# Substitutions in a minibinder against a Christensenella transcriptional regulator

The target is a transcriptional regulator from Christensenella, or possibly one domain of it.

Target sequence: MQTKYKIDRDTRTLILKYIRKYDEYRKWYECERDRILYPSPKQADGMPGSGKLSDPTLSSAERLEFLEKEHKSRVIRAIDQARHMIGTDIDQTLEQEETLRRCIWLSCLNAREYPFEAFDGLIFVSRRQFYRYKNQFMNDIKYLLGL

Starting minibinder: ESERLLALAREELADIEANTAQYEAAHAAGEISDADFEELLGLMARLGEAAEAGDPGIRELVRRVFRLWRRIFYERDDDEDDDD

Structure prediction before any mutation:
Amino acid sequence: MQTKYKIDRDTRTLILKYIRKYDEYRKWYECERDRILYPSPKQADGMPGSGKLSDPTLSSAERLEFLEKEHKSRVIRAIDQARHMIGTDIDQTLEQEETLRRCIWLSCLNAREYPFEAFDGLIFVSRRQFYRYKNQFMNDIKYLLGL
Amino acid sequence: ESERLLALAREELADIEANTAQYEAAHAAGEISDADFEELLGLMARLGEAAEAGDPGIRELVRRVFRLWRRIFYERDDDEDDDD
């Protein structure tokens, strides 16, 4: 019988790696989206590239469709939704939810520098609840990515 | 405050829609029940309407969508407690 939020060690390590790469993937996504939406005529006509994103015969709509299917794009979307799902079962103000979300994020980026105790007085959850929500966040990413 | 909640809800809905769309094949293959998937899409539509109308109950709709989403995509019947 599987516990609800148990994640094996290798899967947890991979999820943490994606979290730490999120900003890099976001910058990549925004650059690729901008290239599709605001191409120069020379780039659109003559630059061969890799994959379907760079195919000069594709429409902008087709390129956007392929961009959304990229692995990095899927990781971004999984993390985006999972971050919004943090602590939504708690009756808190929006500011308290945003603070908890930020604290969980920081703890995923660097657990040594940001244990629960680093946030004393900033969040209204117990230590047990904090690590439950941190684990739930990673489990949400697991299922959103089909890992 | 109300404008922030509406902006956040619109952002949350867009994320939910994008992620849910990638599970359409799983739904078609029978891995997600028609009733559950239809309920999720219905709540998402209600959330979109609430966001457009500026409905003050929008935060509760977001919570319902997220709870249903987790139930559909996790195979947990109940994790409220272990009874111990």

All structures and outcomes here are computed rather than measured, so every effect on binding is a prediction.

## Contacts around target Gln81, Met85 and Asp140

The first mutant changes binder asparagine 19 to serine and arginine 76 to threonine, and the modelled interface deteriorates sharply. In the starting design, Asn19 on helix 1 hydrogen-bonds to target Gln81 and the Arg77 backbone and rests against Leu144. Binder Arg76, on helix 3, has no lasting contact. The mutant cannot be placed reliably on the target, perhaps because serine is too short to keep those bonds.

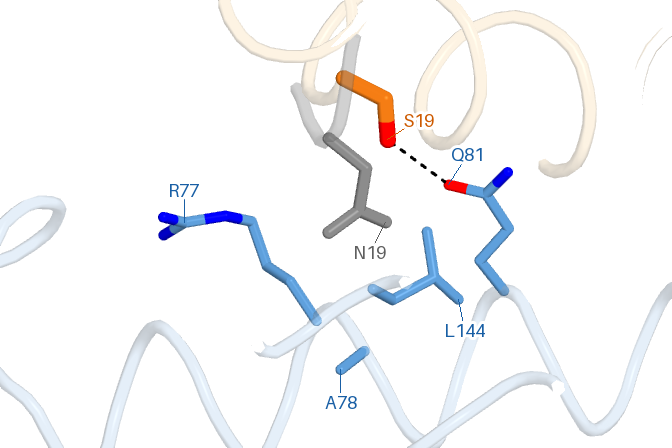
Binder asparagine 19 (gray, old) to serine (orange, new), with target Arg77, Gln81 and Leu144 (blue). Here and below, any dashes link polar atoms that lie close in one sampled model; the text goes by what most predictions agree on, which may be fewer bonds.

Changing glutamate 11 to lysine and tyrosine 23 to aspartate, both on helix 1, makes the modelled interface much worse. Originally, Glu11 lies against target His84 and Tyr23 grazes target Leu144. No dependable binding mode emerges for the mutant, and these modest contacts do not show whether the charge reversal or the lost ring matters more.

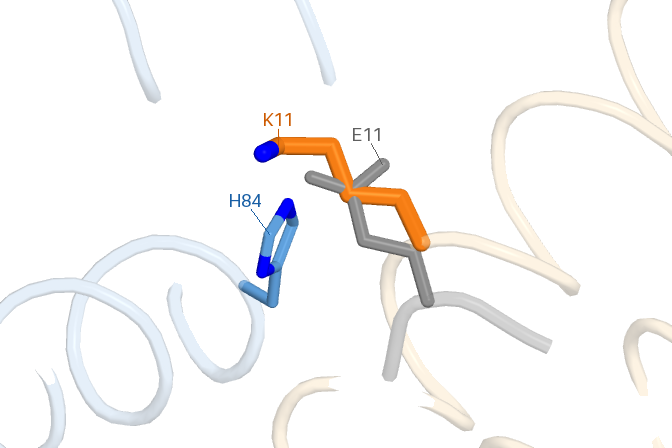
Glutamate 11 to lysine, beside target His84.

With tyrosine 74 to arginine alone, the modelled interface deteriorates greatly. This helix 3 tyrosine hydrogen-bonds to the side chain and backbone of target Asp140 and leans on Tyr143. Arginine could in principle pair with the aspartate, yet the mutant has no reliable placement. The site appears to favor a ring carrying a hydroxyl over a complementary charge.

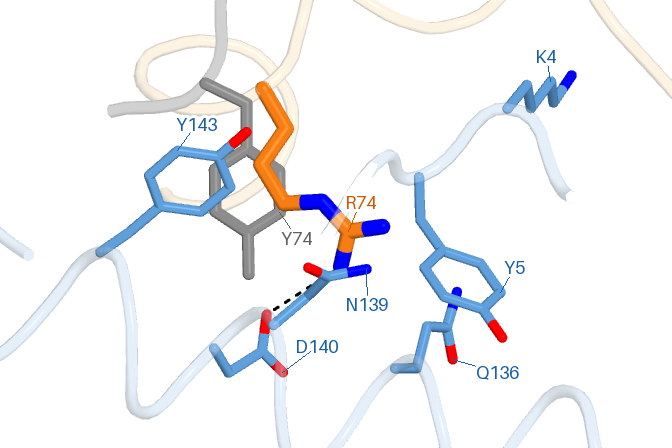
Tyrosine 74 to arginine, near target Asn139, Asp140 and Tyr143.

Phenylalanine 66 to leucine, on helix 3, causes a large deterioration of the modelled interface. The ring nestles among target Gln81, His84, Met85 and Thr88, and without it the binder's position is uncertain. Leucine is hydrophobic too, so the size and flat shape of phenylalanine probably matter.

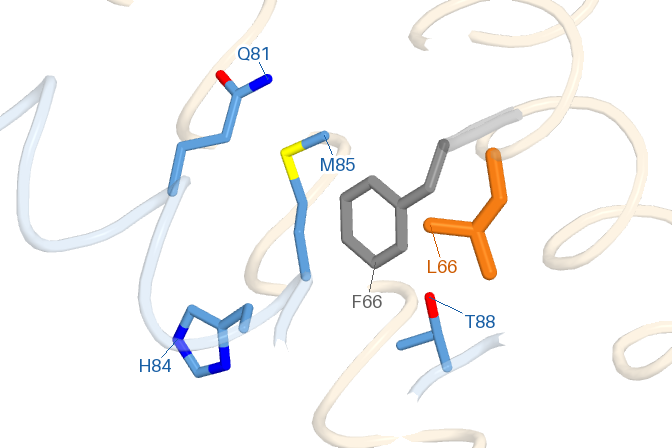
Phenylalanine 66 to leucine, overlaid on the earlier pose with target Gln81, His84, Met85 and Thr88.

The next mutant combines glutamate 1 to lysine with tryptophan 69 to phenylalanine, and its modelled interface is far poorer. Glu1, at the binder's tip, makes no persistent contact, whereas Trp69 on helix 3 covers target Met85 and Leu144. No convincing complex is predicted, plausibly because the smaller ring cannot span this hydrophobic patch, although the substitutions are not tested separately.

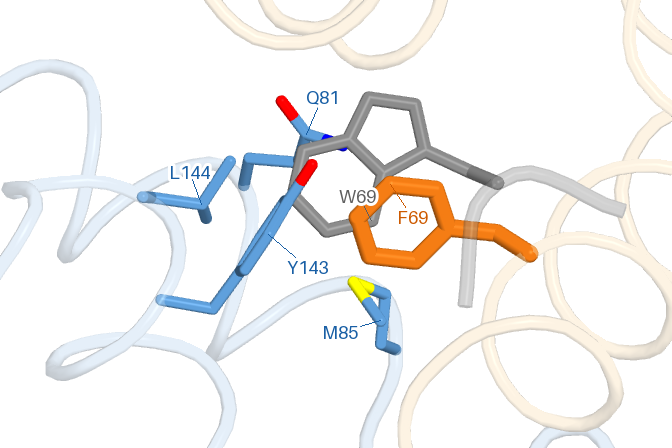
Tryptophan 69 to phenylalanine, with target Met85, Tyr143 and Leu144.

When glutamine 22 to alanine accompanies phenylalanine 66 to alanine, the modelled interface deteriorates severely. Gln22 on helix 1 only brushes target Arg74, Arg77 and Leu144. The loss of a well-defined complex more likely reflects position 66, where a methyl group would fill even less of the space beside target Met85 and Thr88 than leucine.

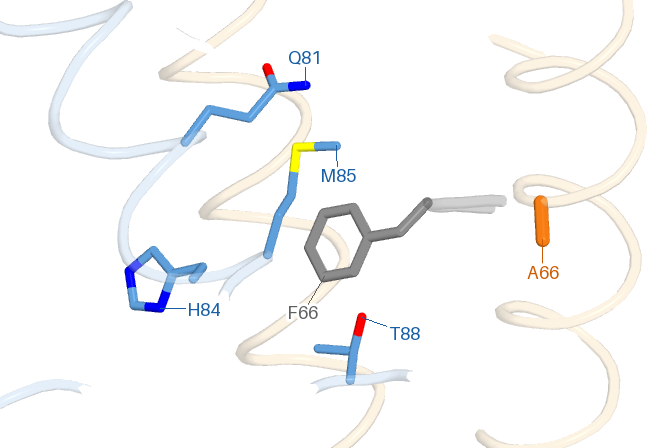
Phenylalanine 66 to alanine, overlaid on the earlier pose with target Gln81, His84, Met85 and Thr88.

Glutamate 1 to arginine with tyrosine 74 to lysine gives a much worse modelled interface. The mutant's placement is unreliable, and since Glu1 has no steady partner, position 74 is the likelier cause. Lysine offers target Asp140 a positive charge but has no ring to lay against target Tyr143.

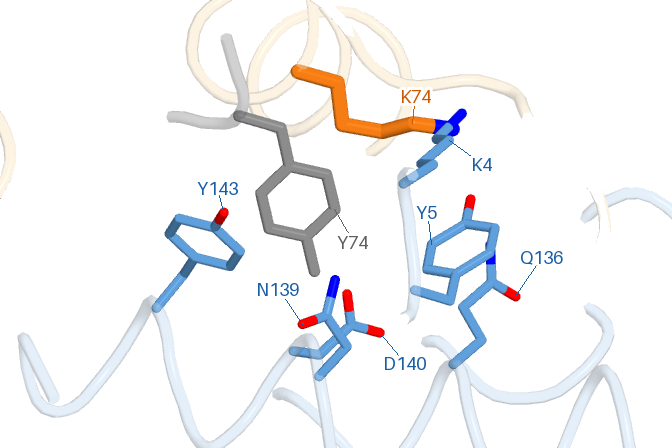
Tyrosine 74 to lysine, overlaid on the earlier pose with target Asp140 and Tyr143.

Changing arginine 70 to leucine and tyrosine 74 to glutamate brings a steep deterioration in the modelled interface. Arg70 on helix 3 forms a salt bridge with target Asp140, hydrogen-bonds to the Met85 backbone and lies along Met85 and Gln136. Leucine cannot make these polar bonds, and glutamate may repel Asp140. Either could explain why no clear binding mode remains.

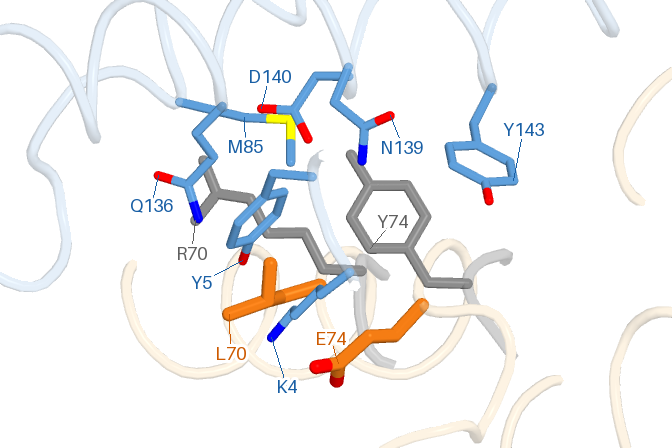
Tyrosine 74 to glutamate and arginine 70 to leucine, overlaid on the earlier pose with target Met85, Gln136, Asp140 and Tyr143.

In the mutant with asparagine 19 to histidine and tyrosine 74 to histidine, the modelled interface deteriorates heavily. Histidine can hydrogen-bond, but it is bulkier than asparagine and shorter than tyrosine, so it may miss target Gln81 from position 19 or target Asp140 from position 74. The complex is too uncertain to tell. The starting sequence remains the best design so far.

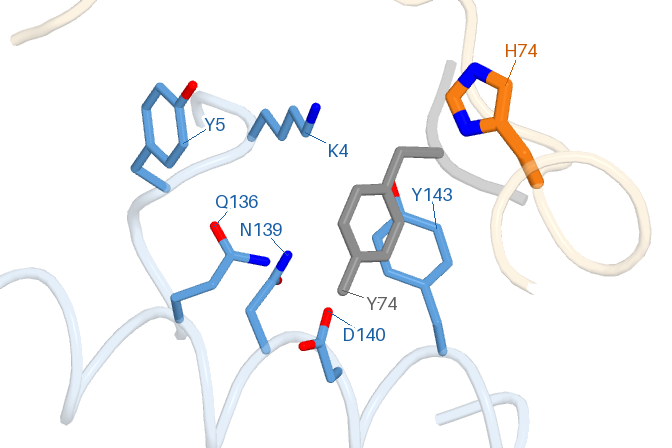
Tyrosine 74 to histidine, near target Asn139, Asp140 and Tyr143.

## Helix 1 beside target Asp80, His84 and Glu97

With glutamate 12 to lysine, the modelled interface improves. Lys12 keeps the contact with target His84 and adds a salt bridge to Glu97, which probably outweighs its closeness to the positive target Arg101. Nearby, binder Arg59 gains a hydrogen bond to the target Gln92 backbone and no longer sits close to Arg101. Binder Arg63 gives up its own bridge to Glu97, and binder Leu8 loosens from target Leu94. This mutant becomes the best design so far.

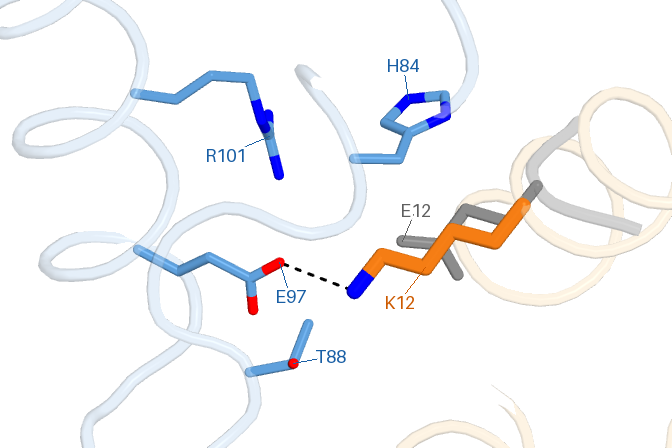
Glutamate 12 to lysine, with target His84, Thr88, Glu97 and Arg101.

Adding leucine 8 to aspartate and aspartate 78 to glutamate improves the modelled interface, and both are carried forward. Where Leu8 only skims the target, Asp8 settles against target Leu94, though close to the like charges of Glu97 and Glu98. Position 78, in the binder's tail, stays free. Elsewhere, binder Gln22 now rests on target Leu144 and hydrogen-bonds to its backbone, while binder Arg70 gains a hydrogen bond to target Gln136. The local contacts do not readily explain the gain, which may reflect a small shift in how the binder sits.

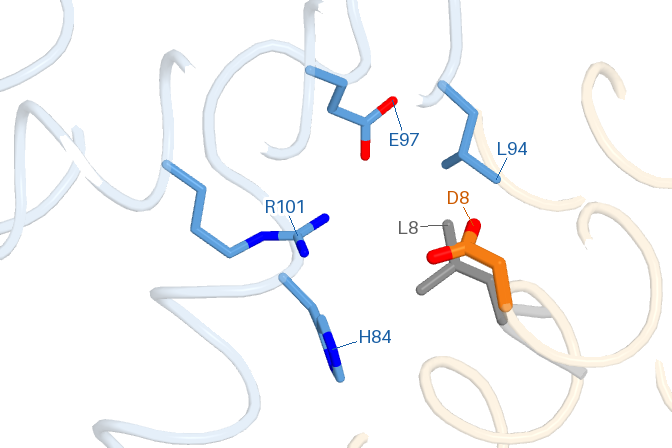
Leucine 8 to aspartate, with target His84, Leu94, Glu97 and Arg101.

Aspartate 15 to alanine with phenylalanine 73 to tryptophan yields a better modelled interface and becomes the best design so far. Asp15 hydrogen-bonds to target His84 but lies near the negative target Asp80. Ala15 fits against target Gln81 and His84, and relief of the repulsion may be worth more than the lost bond. On helix 3, either ring at position 73 contacts target Tyr143. The broader tryptophan could also contribute, so neither substitution can take sole credit.

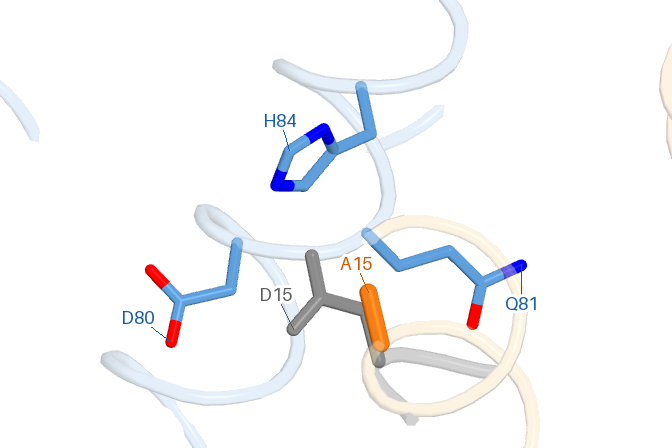
Aspartate 15 to alanine, with target Asp80, Gln81 and His84.

## The target loop at Thr88, the polar contacts and the rim

Arginine 46 to glutamine with arginine 63 to histidine leaves the modelled interface essentially unchanged and is not kept. Position 46 on helix 2 has no regular partner in either form. Arg63 on helix 3 hydrogen-bonds to the backbone of target Thr88 and Ile90. The shorter histidine loses Ile90 but keeps the Thr88 bond and lies against that residue. This packing, and a new hydrogen bond from binder Tyr74 to target Asn139, may compensate.

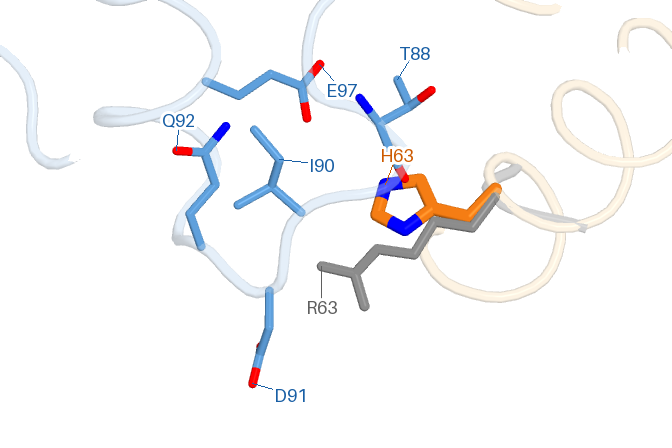
Arginine 63 to histidine, with target Thr88, Ile90 and Glu97.

Pairing glycine 48 to arginine with arginine 63 to histidine makes no real difference to the modelled interface, so the best design so far stands. Neither residue at position 48 on helix 2 engages the target. His63 again trades the bond to target Ile90 for packing against Thr88, suggesting that either side chain can serve this loop.

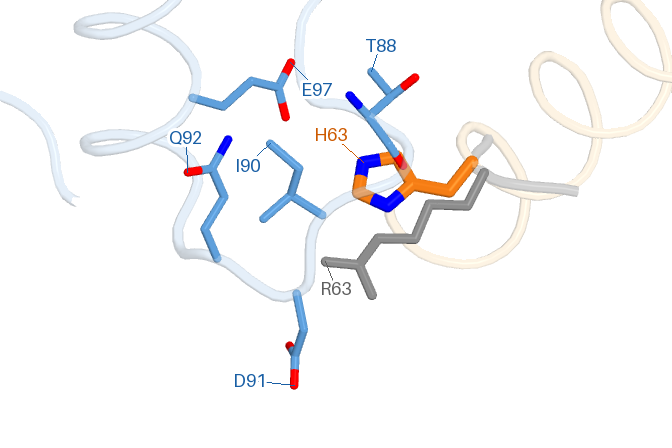
Arginine 63 to histidine, beside target Thr88, Ile90, Asp91 and Gln92.

With alanine 35 to glutamate and arginine 76 to glutamine, the modelled interface holds level, and the pair is set aside. Position 35 on helix 2 and position 76 on helix 3 lack lasting target contacts before and after. The apparent dispensability of Arg76 points to the loss of Asn19 as the likelier problem in the first mutant.

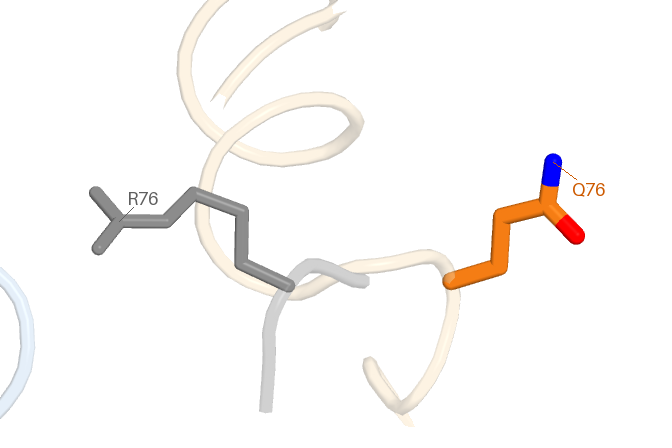
Arginine 76 to glutamine, with the old binder overlaid on the new pose and no target residue close enough to draw.

Changing binder arginine 4 to phenylalanine and aspartate 83 to asparagine produces a comparable modelled interface, and neither substitution is retained. On helix 1, the salt bridge from Arg4 to target Glu98 gives way to ring packing against Leu94 and Glu98, apparently an even exchange. Binder position 83 remains unengaged in the tail.

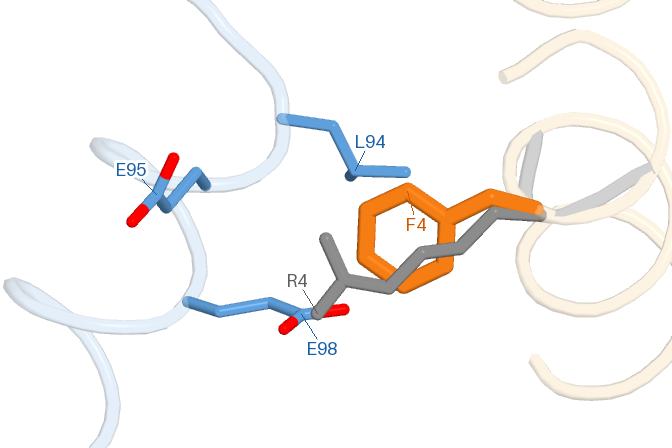
Arginine 4 to phenylalanine, with target Leu94, Glu95 and Glu98.

The next mutant carries asparagine 19 to glutamine and arginine 70 to tyrosine. Its modelled interface deteriorates sharply, and it is discarded. Gln19 still touches target Leu144 but loses the hydrogen bonds to Gln81 and the Arg77 backbone. Tyr70 keeps the bond to the target Met85 backbone and contact with Gln136, but loses the Asp140 salt bridge, the Gln136 hydrogen bond and packing against Met85. Binder Ala15 also parts from target His84, and a new bond between the binder Tyr74 backbone and target Lys4 seems insufficient to compensate. Either substitution, or both, may be responsible.

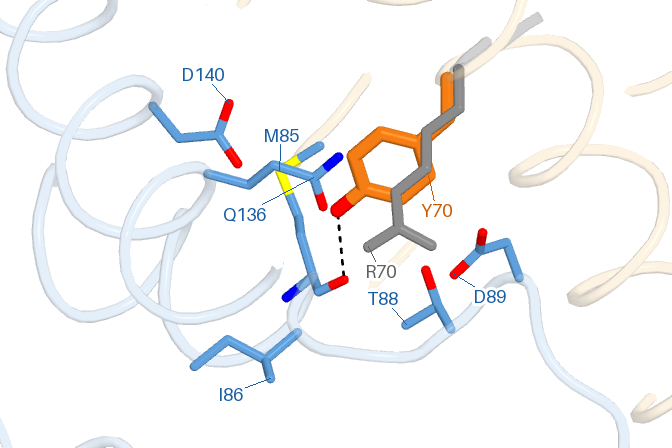
Arginine 70 to tyrosine, with the old binder overlaid on the new pose beside target Met85, Gln136 and Asp140.

Aspartate 79 to glutamate has little effect on the modelled interface and is not adopted. It preserves the charge at a tail position where neither side chain holds on to the target.

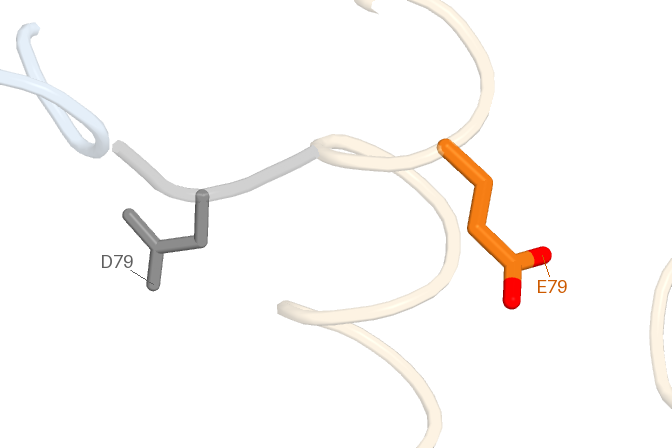
Aspartate 79 to glutamate, with the old binder overlaid on the new pose and no target residue close enough to draw.

After binder aspartate 77 to glycine and aspartate 84 to glutamine, the modelled interface is about the same, and the pair is not carried forward. Asp77, at the end of helix 3, touches and hydrogen-bonds to target Tyr143, while glycine does neither. A new salt bridge from binder Glu75 to target Lys4 may offset the loss. Tail position 84 stays free.

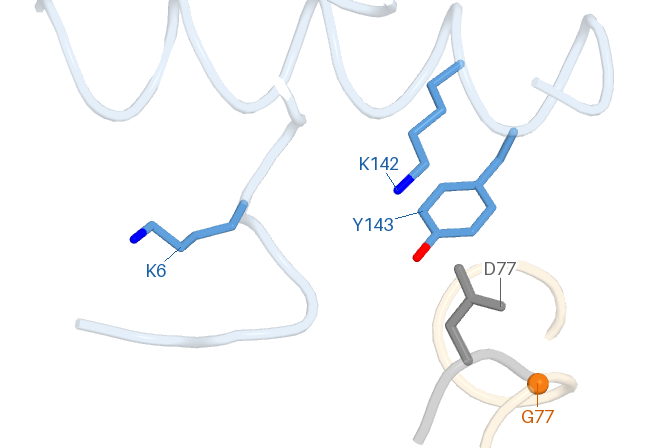
Aspartate 77 to glycine, with target Lys6, Lys142 and Tyr143.

## The interface as a whole

The best design overall carries leucine 8 to aspartate, glutamate 12 to lysine, aspartate 15 to alanine, phenylalanine 73 to tryptophan and aspartate 78 to glutamate. Its interface is predicted with confidence and is modelled as far better than that of the start.

Final sequence: ESERLLADAREKLAAIEANTAQYEAAHAAGEISDADFEELLGLMARLGEAAEAGDPGIRELVRRVFRLWRRIWYERDEDEDDDD

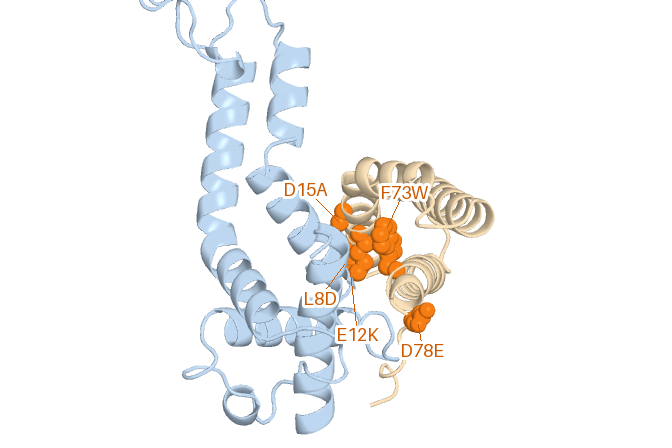
The final complex, with the target pale blue, the binder pale orange and side chains that differ from the start as orange spheres.

The predictions favor large aromatic side chains along binder helix 3: Phe66 against target Met85 and Thr88, Trp69 across Met85 and Leu144, and rings at 73 and 74 against target Tyr143. They also favor precisely placed polar groups, with Asn19 bonding to target Arg77 and Gln81, and both Arg70 and the Tyr74 hydroxyl engaging target Asp140. Every mutant that alters position 19, 66, 69, 70 or 74 fares much worse, even when the change is conservative, although only 66 and 74 are tested alone.

On helix 1, the clearest predicted preference is lysine at 12, facing target Glu97. A small neutral residue at 15, near target Asp80, and aspartate at 8 are supported only within paired substitutions. Positions 4 and 63 tolerate alternatives that keep contact, and the tested sites on helix 2 and the tail seem to matter little. The models argue against shrinking the side chains at 66 and 69, replacing Tyr74 with a charged residue, changing the reach of Asn19, or removing the positive charge at 70.